# Fitting a nanobody to the strands of a pirin-domain protein

A protein surface made of strands poses a mixed chemical problem. Greasy side chains offer something to lean against, but backbone groups and charged residues lie among them, and covering those usually costs energy unless the binder supplies a partner. The site here, on a pirin C-terminal domain-containing protein from Gammaproteobacteria, combined leucines, valines and a phenylalanine with aspartates and flanking loops.

Target sequence: MRKTFEFEVKGHNVKITNSWFSGAKLYVNGDLKDTDKTRVARGDVALLATNLGEAGFLQIKPLSTPFTVEMDAYLVVGNNSEHVYSSHKQLNQ

Starting nanobody: QVQLQESGGGLVQAGGSLRLSCAVSGITVSSSFLYWYRQAPGKQRELVAIITSKGETYYADSAKGRFTISRDNTKNTVYLQMDNLKPEDTAVYYCNAGRSDGDYWGQGTQVTVSS

Co-folded model of the target and the binder:
């Protein structure tokens, strides 16, 4: 079983795939940037990340539930962190 | 049991340098995201630097060009080299490690930069 999460941040196309055998993979503009094979994630710690240069530092916080995995993404710019994507929460923009 | 212990703080004149260390036990630094934060009295804790498990780094604007985060996997230790220190760098500096079961904080080390 494979679950895919997609969004855009600051002009970058982000894709995250998660599967039982491969774990989580983070792609930016089609390029693989990070992987993580953590089995159970609590949603409060970044387990995938990549530097987007001038756009900032992208962090992904996976959340395991009994039924699935969810993803939250944060963009760190300077001292500030912005919640830019959620697979399970509505974000006000 | 995960423990983080900072050291290397102290009093330094503006323009000087300090190297902070964070000794880590209970987890492996090469498999964790490690962070330096700082907090001045009456202010919110703010990010200083990040090093990922793969060794990719990020710096807050206040730290760019002056501070360097690094690690020594054989000593299981994370460092913050602070150069060209300014009075506004005065704060307690904290080491933080992120894991799937939560995050862990050290007790902090005081850095005081005099003019």
């Amino acid at each position: 079983m494979r679950k895919t999460f997609e969004f855009e941040v600051k002009g970058h196309n982000v894709k995250i795939t998660n599967s039982w055998f491969s774990g989580a993979k983070l792609y930016v503009n089609g390029d693989l940037k990070d992987t993580d094979k953590t089995r159970v994630a609590r949603g409060d710690v970044a387990l995938l990340a990549t530097n987007l240069g001038e756009a900032g530092f992208l962090q992904i916080k996976p959340l395991s539930t009994p039924f699935t995995v969810e993803m939250d993404a944060y963009l760190v710019v300077g001292n500030n962190s912005e919640h830019v994507y959620s697979s399970h929460k509505q974000l006000n923009q | 049991q995960v423990q983080l212990q900072e050291s290397g703080g102290g009093l330094v004149q503006a323009g000087g340098s300090l190297r902070l260390s964070c000794a880590v036990s209970g987890i492996t630094v090469s498999s964790s995201f490690l962070y330096w934060y700082r907090q001045a009295p009456g202010k919110q804790r703010e990010l200083v630097a990040i090093i990922t498990s793969k060794g990719e780094t990020y710096y807050a604007d206040s730290a760019k060009g002056r501070f360097t985060i690094s690690r020594d996997n054989t000593k299981n230790t994370v460092y913050l080299q602070m150069d060209n220190l300014k009075p506004e760098d005065t704060a307690v500096y904290y080491c933080n490690a992120g894991r799937s079961d939560g995050d862990y904080w050290g007790q902090g080390t005081q850095v005081t930069v005099s003019s």

All structures and binding outcomes below came from computer prediction, and none was measured. Residues are numbered sequentially along each chain, without an antibody numbering scheme. A script chose the replacements, always applying them to the current lead, which at first was the starting nanobody.

## Round 1: F33W/Y58S/S100T

With F33W/Y58S/S100T, predicted binding weakened sharply. In CDR1, the binder's F33 had rested on target A46, L47, L48 and A49. In CDR2, Y58 had lain against target F57 and V76 while hydrogen bonding to the backbone of V76 and G78, and CDR3's S100 had a backbone bond to target R42. The variant could not be placed reliably, and no single replacement could be blamed.

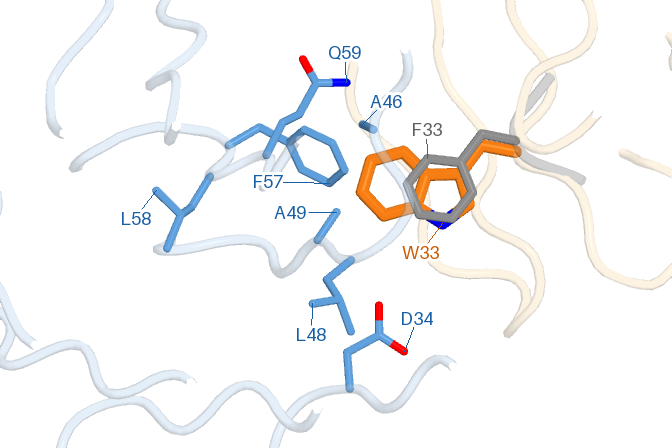
F33W laid onto the earlier pose near target A46, L48 and A49, with the old side chain gray, the new one orange and target residues blue, as in every close-up. Each close-up shows one of several predicted models, with close polar atoms joined by dashes; the text goes by what most predictions agree on, which may be fewer bonds.

## Round 2: Y58R

The modelled interface for Y58R was far worse than the current lead's, and no dependable pose emerged. Arginine can donate hydrogen bonds, but it is charged and flexible, probably a poor substitute for an aromatic ring against target F57 and V76.

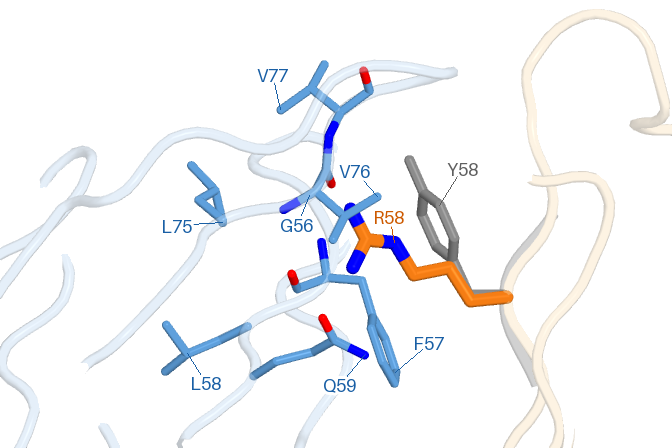
Y58R laid onto the earlier pose, with target F57, V76 and V77.

## Round 3: R99I

On this prediction, R99I made binding much weaker, leaving the nanobody's position uncertain. The binder's R99, in CDR3, had only grazed target V45, so its contacts did not explain a loss this large.

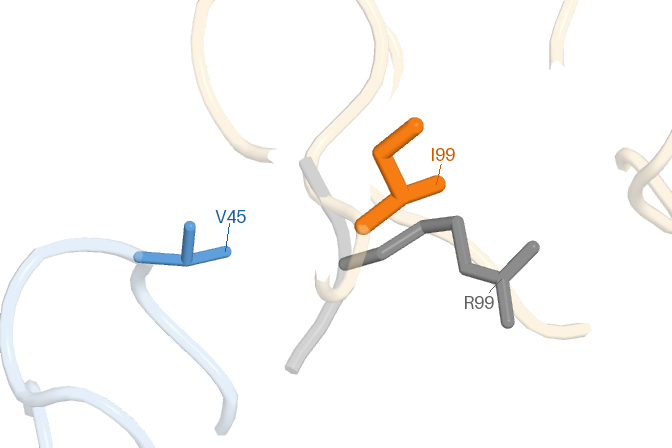
R99I laid onto the earlier pose, beside target V45.

## Round 4: I50Q/E56Q/G102S

The sequence containing I50Q/E56Q/G102S was predicted to bind much more loosely and had no trustworthy pose. The binder's I50 had leaned on target F57, E56 had met target T50 and N51, and G102 had skimmed target R42, D44 and V45. A polar glutamine against F57 may have been costly, but that replacement was not tested alone.

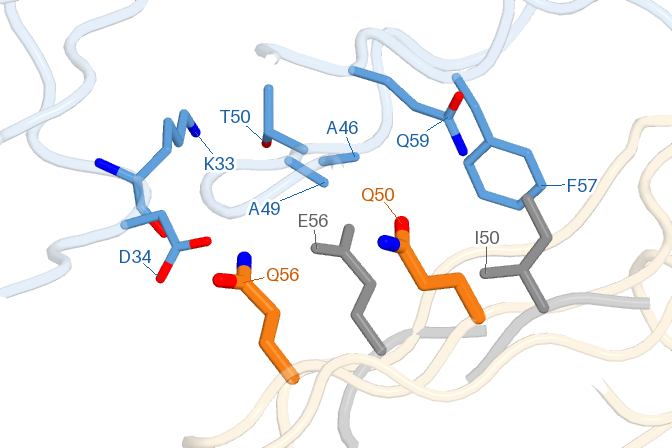
E56Q and I50Q, with target T50, F57 and Q59.

## Round 5: R99N

Bearing R99N, the binder was expected to hold the target far less strongly, again without a settled pose. A polar side chain thus did no better than a greasy one. Arginine's length or charge may have mattered in some way that its faint contact with target V45 did not reveal.

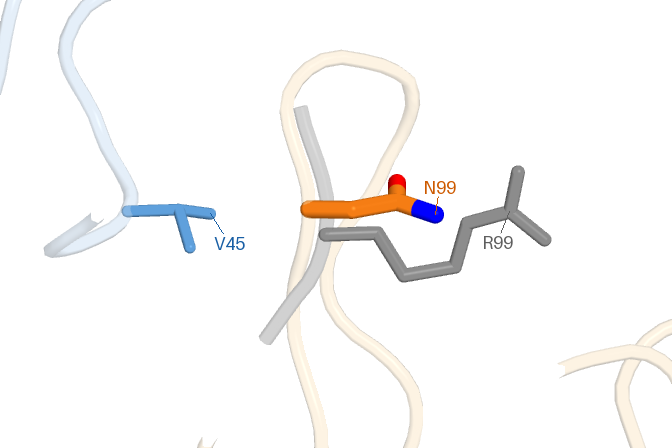
R99N laid onto the earlier pose, next to target V45.

## Round 6: T52K

For the T52K variant, computed binding was far worse, and the complex could not be modelled with confidence. The binder's T52, in CDR2, had sat against target F57. Target aspartates lay nearby, but lysine was probably too long for the space, whatever its charge offered.

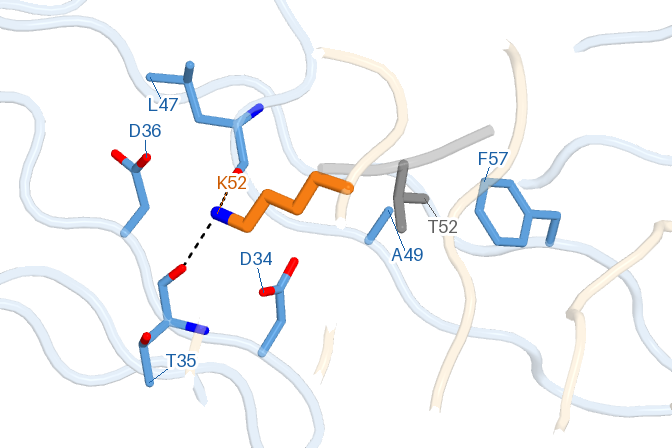
T52K, with target D34, D36, A49 and F57.

## Round 7: T52S/E56K/T57I

With T52S/E56K/T57I, predicted binding fell steeply and no reliable pose remained. These CDR2 positions had supplied T52's contact with target F57, E56's contacts with target T50 and N51, and T57's backbone bond to N51. A size change, a charge reversal and a greasier side chain arrived together, so their effects could not be separated.

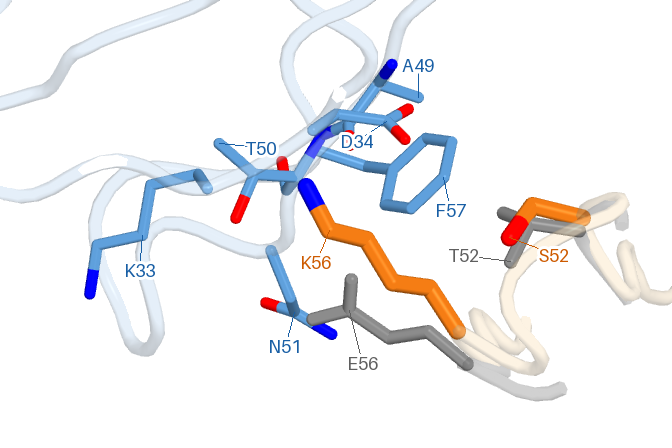
E56K and T52S laid onto the earlier pose, with target T50, N51 and F57.

## Round 8: G98R

The predicted interface for G98R was better than the current lead's, and the replacement was carried forward. Like the glycine before it, this CDR3 arginine only brushed target V45. Elsewhere, the binder's framework L47 gained a backbone hydrogen bond to target N79, while binder K54 lost its bond to the target's K33 backbone and its snug fit against D34, keeping the salt bridge. The benefit may have been indirect, perhaps through a less flexible loop.

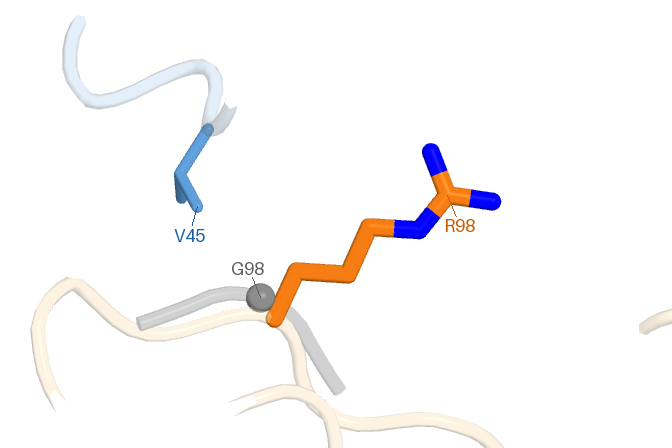
G98R, beside target V45.

## Round 9: K54R/E56Q/S100T

On this prediction, K54R/E56Q/S100T made binding stronger, and all three replacements joined the current lead. The binder's R54 kept the salt bridge to target D34 and also settled against that residue. Q56 retained the glutamate's hydrogen bonds to target T50 and the N51 backbone, adding bonds to the backbone of K33 and A49. T100 rested on target L47, whereas the serine had by then only skimmed V40, R42 and V45.

Glutamine's amide can donate hydrogen bonds to backbone carbonyls, which a charged glutamate cannot, and it removes a negative charge near D34. That was a plausible contribution, though the credit belonged to the set.

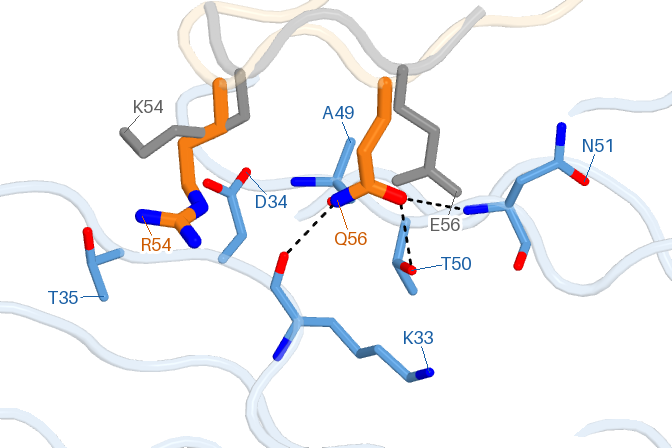
E56Q and K54R, with target K33, D34, A49, T50 and N51.

## Round 10: Y58L

The sequence containing Y58L was computed to bind far more loosely, with no convincing pose. Leucine is greasy enough for target F57 and V76, but it lacks the binder tyrosine's flat ring and the hydroxyl that could reach the G78 backbone. Greasiness alone seemed insufficient.

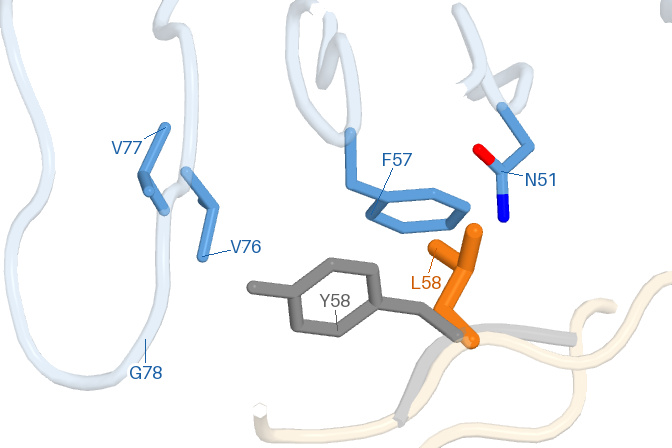
Y58L laid onto the earlier pose, with target F57, V76 and G78.

## Round 11: T52L

Bearing T52L, the binder was predicted to attach much less strongly and could not be positioned with confidence. Leucine might have seemed a natural partner for target F57, which the threonine had touched. Its loss, alongside lysine's, suggested that room was the constraint.

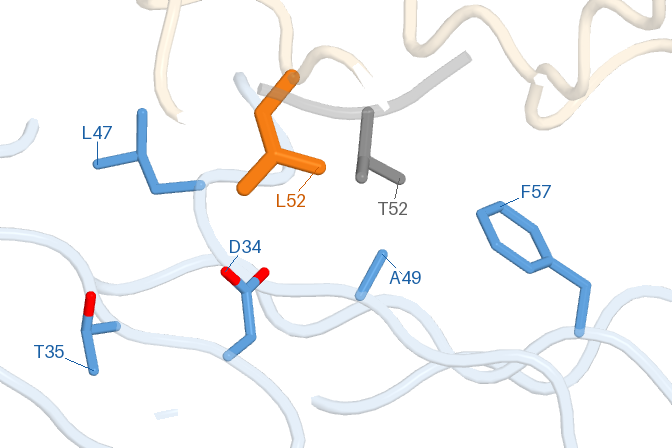
T52L, with target L47, A49 and F57.

## Round 12: F33I

For the F33I variant, modelled binding was far worse. The binder's phenylalanine had spanned target A46 through A49, whereas isoleucine held only A46. Binder R54 lost its salt bridge to target D34, and Q56 its bond to the A49 backbone. New contacts from R54 to the target's K33 backbone and from Y58 to target G56 did not compensate. The broad ring probably helped seat CDR2 as well as covering its own patch.

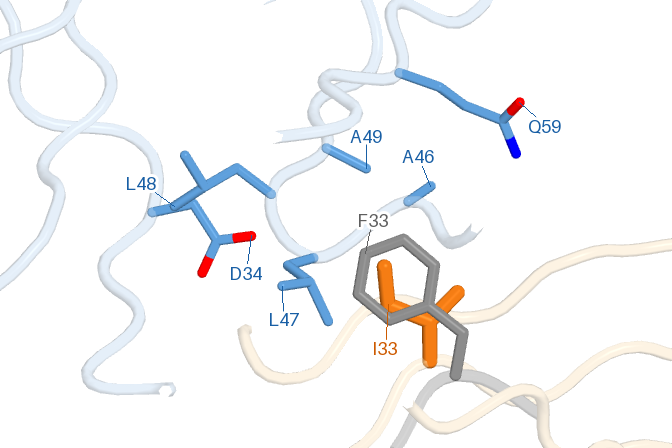
F33I, with target A46, L47, L48 and A49.

## Round 13: T52S

With T52S, predicted binding improved, and this variant became the current lead. Serine gave up the threonine's contact with target F57 and only lightly met A49. Meanwhile, binder R54 gained a hydrogen bond to the target's T35 backbone and a salt bridge to D36. Dropping a methyl group may have let CDR2 settle more favorably. The same replacement had been part of round 7, showing how a losing combination can hide a useful change.

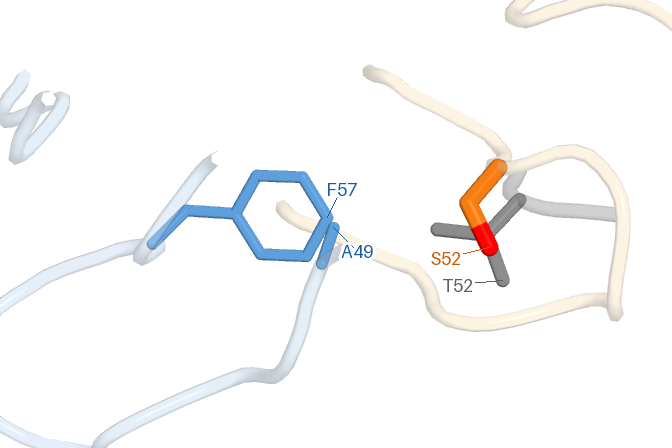
T52S, with target A49 and F57.

## Round 14: Y58F

The computed interface for Y58F was worse than the current lead's. The ring stayed against target F57 and V76 and also reached V77, but the bond to the G78 backbone disappeared with the hydroxyl. Binder L47 lost its bond to target N79, and R54 exchanged its D36 salt bridge for closer contact with D34 and a hydrogen bond to T35. The hydroxyl apparently helped anchor this end of the interface.

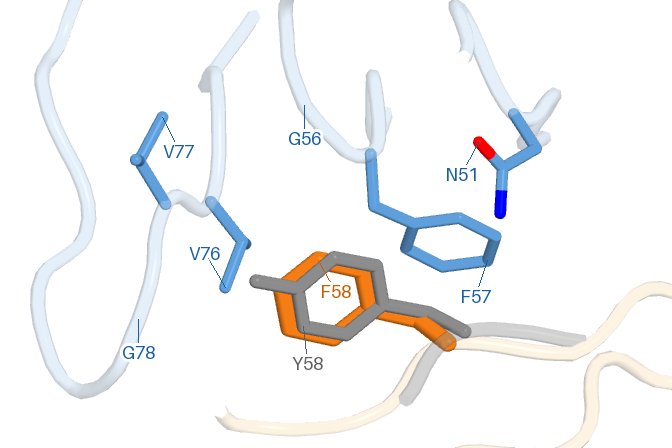
Y58F, with target F57, V76, V77 and G78.

## Round 15: Y58M

On this prediction, Y58M made binding much weaker. Methionine still touched target F57 and V76 but made no bond to G78. Binder R54 moved against target D34 and lost its links to the T35 backbone and D36. Since phenylalanine had cost less, the rigid ring probably had value beyond carrying the hydroxyl.

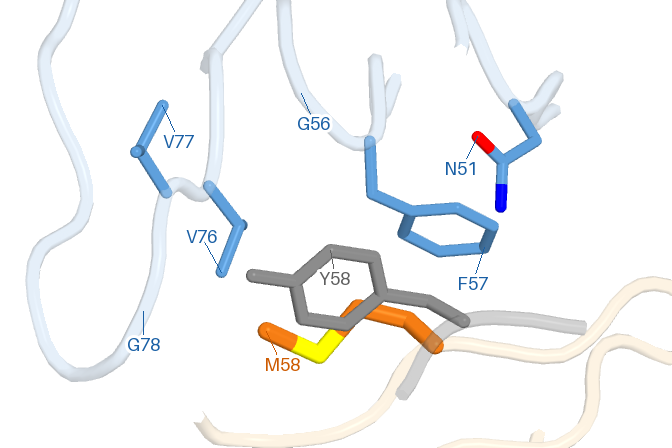
Y58M, with target F57, V76 and G78.

## Round 16: I50L/T57L/Y58I

The sequence containing I50L/T57L/Y58I was expected to bind far more loosely, and its placement was unreliable. The binder's I50 and Y58 had both touched target F57, and T57 had bonded through its backbone to target N51. Losing the tyrosine was a likely cause, although the leucines could have contributed.

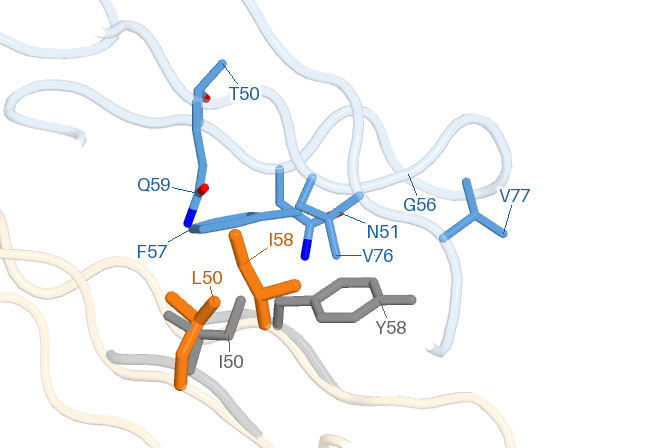
Y58I and I50L laid onto the earlier pose, with target F57, Q59 and V76.

## Round 17: Y58I

Bearing Y58I alone, the binder was predicted to bind much less strongly, again with no credible pose. Isoleucine offered neither a ring for target F57 and V76 nor a donor for G78. It could account for the previous round's loss, leaving those leucines unjudged.

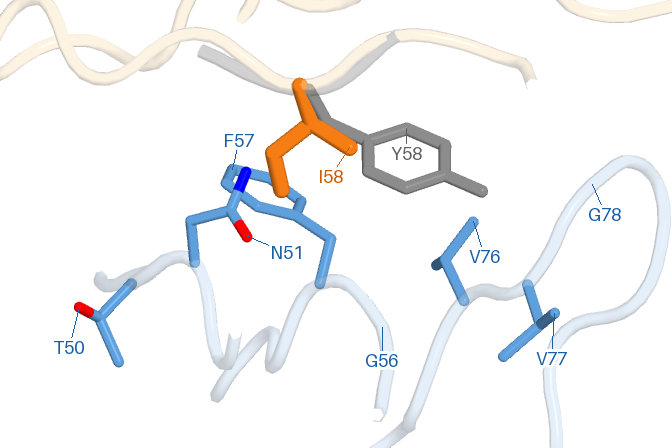
Y58I laid onto the earlier pose, with target F57, V76 and G78.

## Round 18: S52N

For the S52N variant, predicted binding was far worse. Where the binder's serine had just reached target A49, asparagine formed hydrogen bonds to the A49 backbone and to D34, but R54 lost its salt bridge to target D36. Extra hydrogen bonds evidently did not offset what was probably too much bulk.

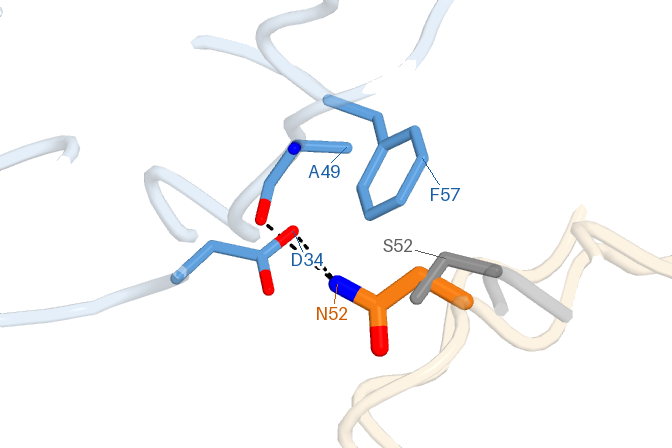
S52N, with target D34, A49 and F57.

## Round 19: I50Y/Y58I/T100I

With I50Y/Y58I/T100I, modelled binding dropped heavily and the pose was undetermined. In the current lead, I50 had touched target F57 and T100 had made a backbone bond to target R42. Y58I was already damaging alone, so the round showed only that its companions did not rescue it.

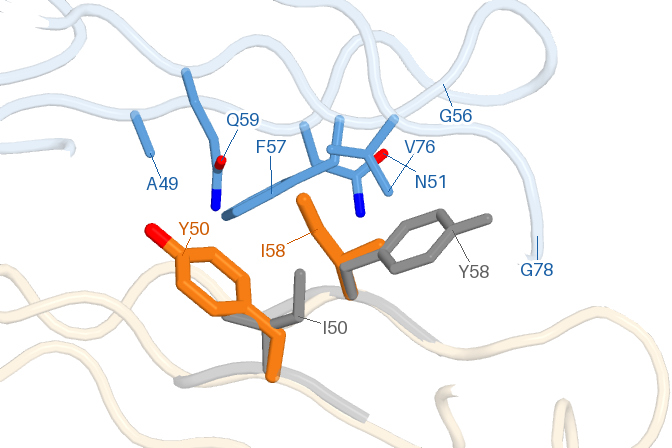
Y58I and I50Y laid onto the earlier pose, with target F57, Q59, V76 and G78.

## What this target wants from a binder

The best design was the lead from round 13, carrying T52S/K54R/E56Q/G98R/S100T. It was predicted to bind far better than the starting nanobody, with a confidently modelled interface.

Final nanobody: QVQLQESGGGLVQAGGSLRLSCAVSGITVSSSFLYWYRQAPGKQRELVAIISSRGQTYYADSAKGRFTISRDNTKNTVYLQMDNLKPEDTAVYYCNARRTDGDYWGQGTQVTVSS

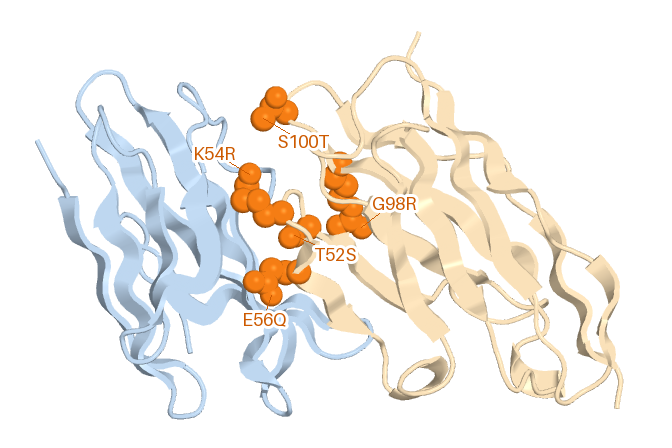
The whole final complex, with the target pale blue, the binder pale orange and the side chains that differ from the start as orange spheres.

The predictions favored two aromatic anchors on the binder: F33 across target A46 to A49, and Y58 against target F57 and V76, with its hydroxyl available to the G78 backbone. I50 added greasy contact with F57, though it was never changed alone.

Around these they favored polar partners. Binder R54 paired with target D34 and D36 and bonded to the T35 backbone, while neutral Q56 bonded to the K33 backbone and lay against T50 and F57. Binder Y35 hydrogen bonded to target Q59, and the backbones of binder L47, T57 and T100 reached target N79, N51 and R42, respectively. Position 52 did best with a small serine, and arginine was preferred at 98 and 99 for reasons the contacts left unclear.

The changes to avoid, on these predictions, were trading either aromatic anchor for a non-aromatic side chain, removing the hydroxyl at 58, replacing R99, and putting anything larger than threonine at 52, even a residue that brought new hydrogen bonds.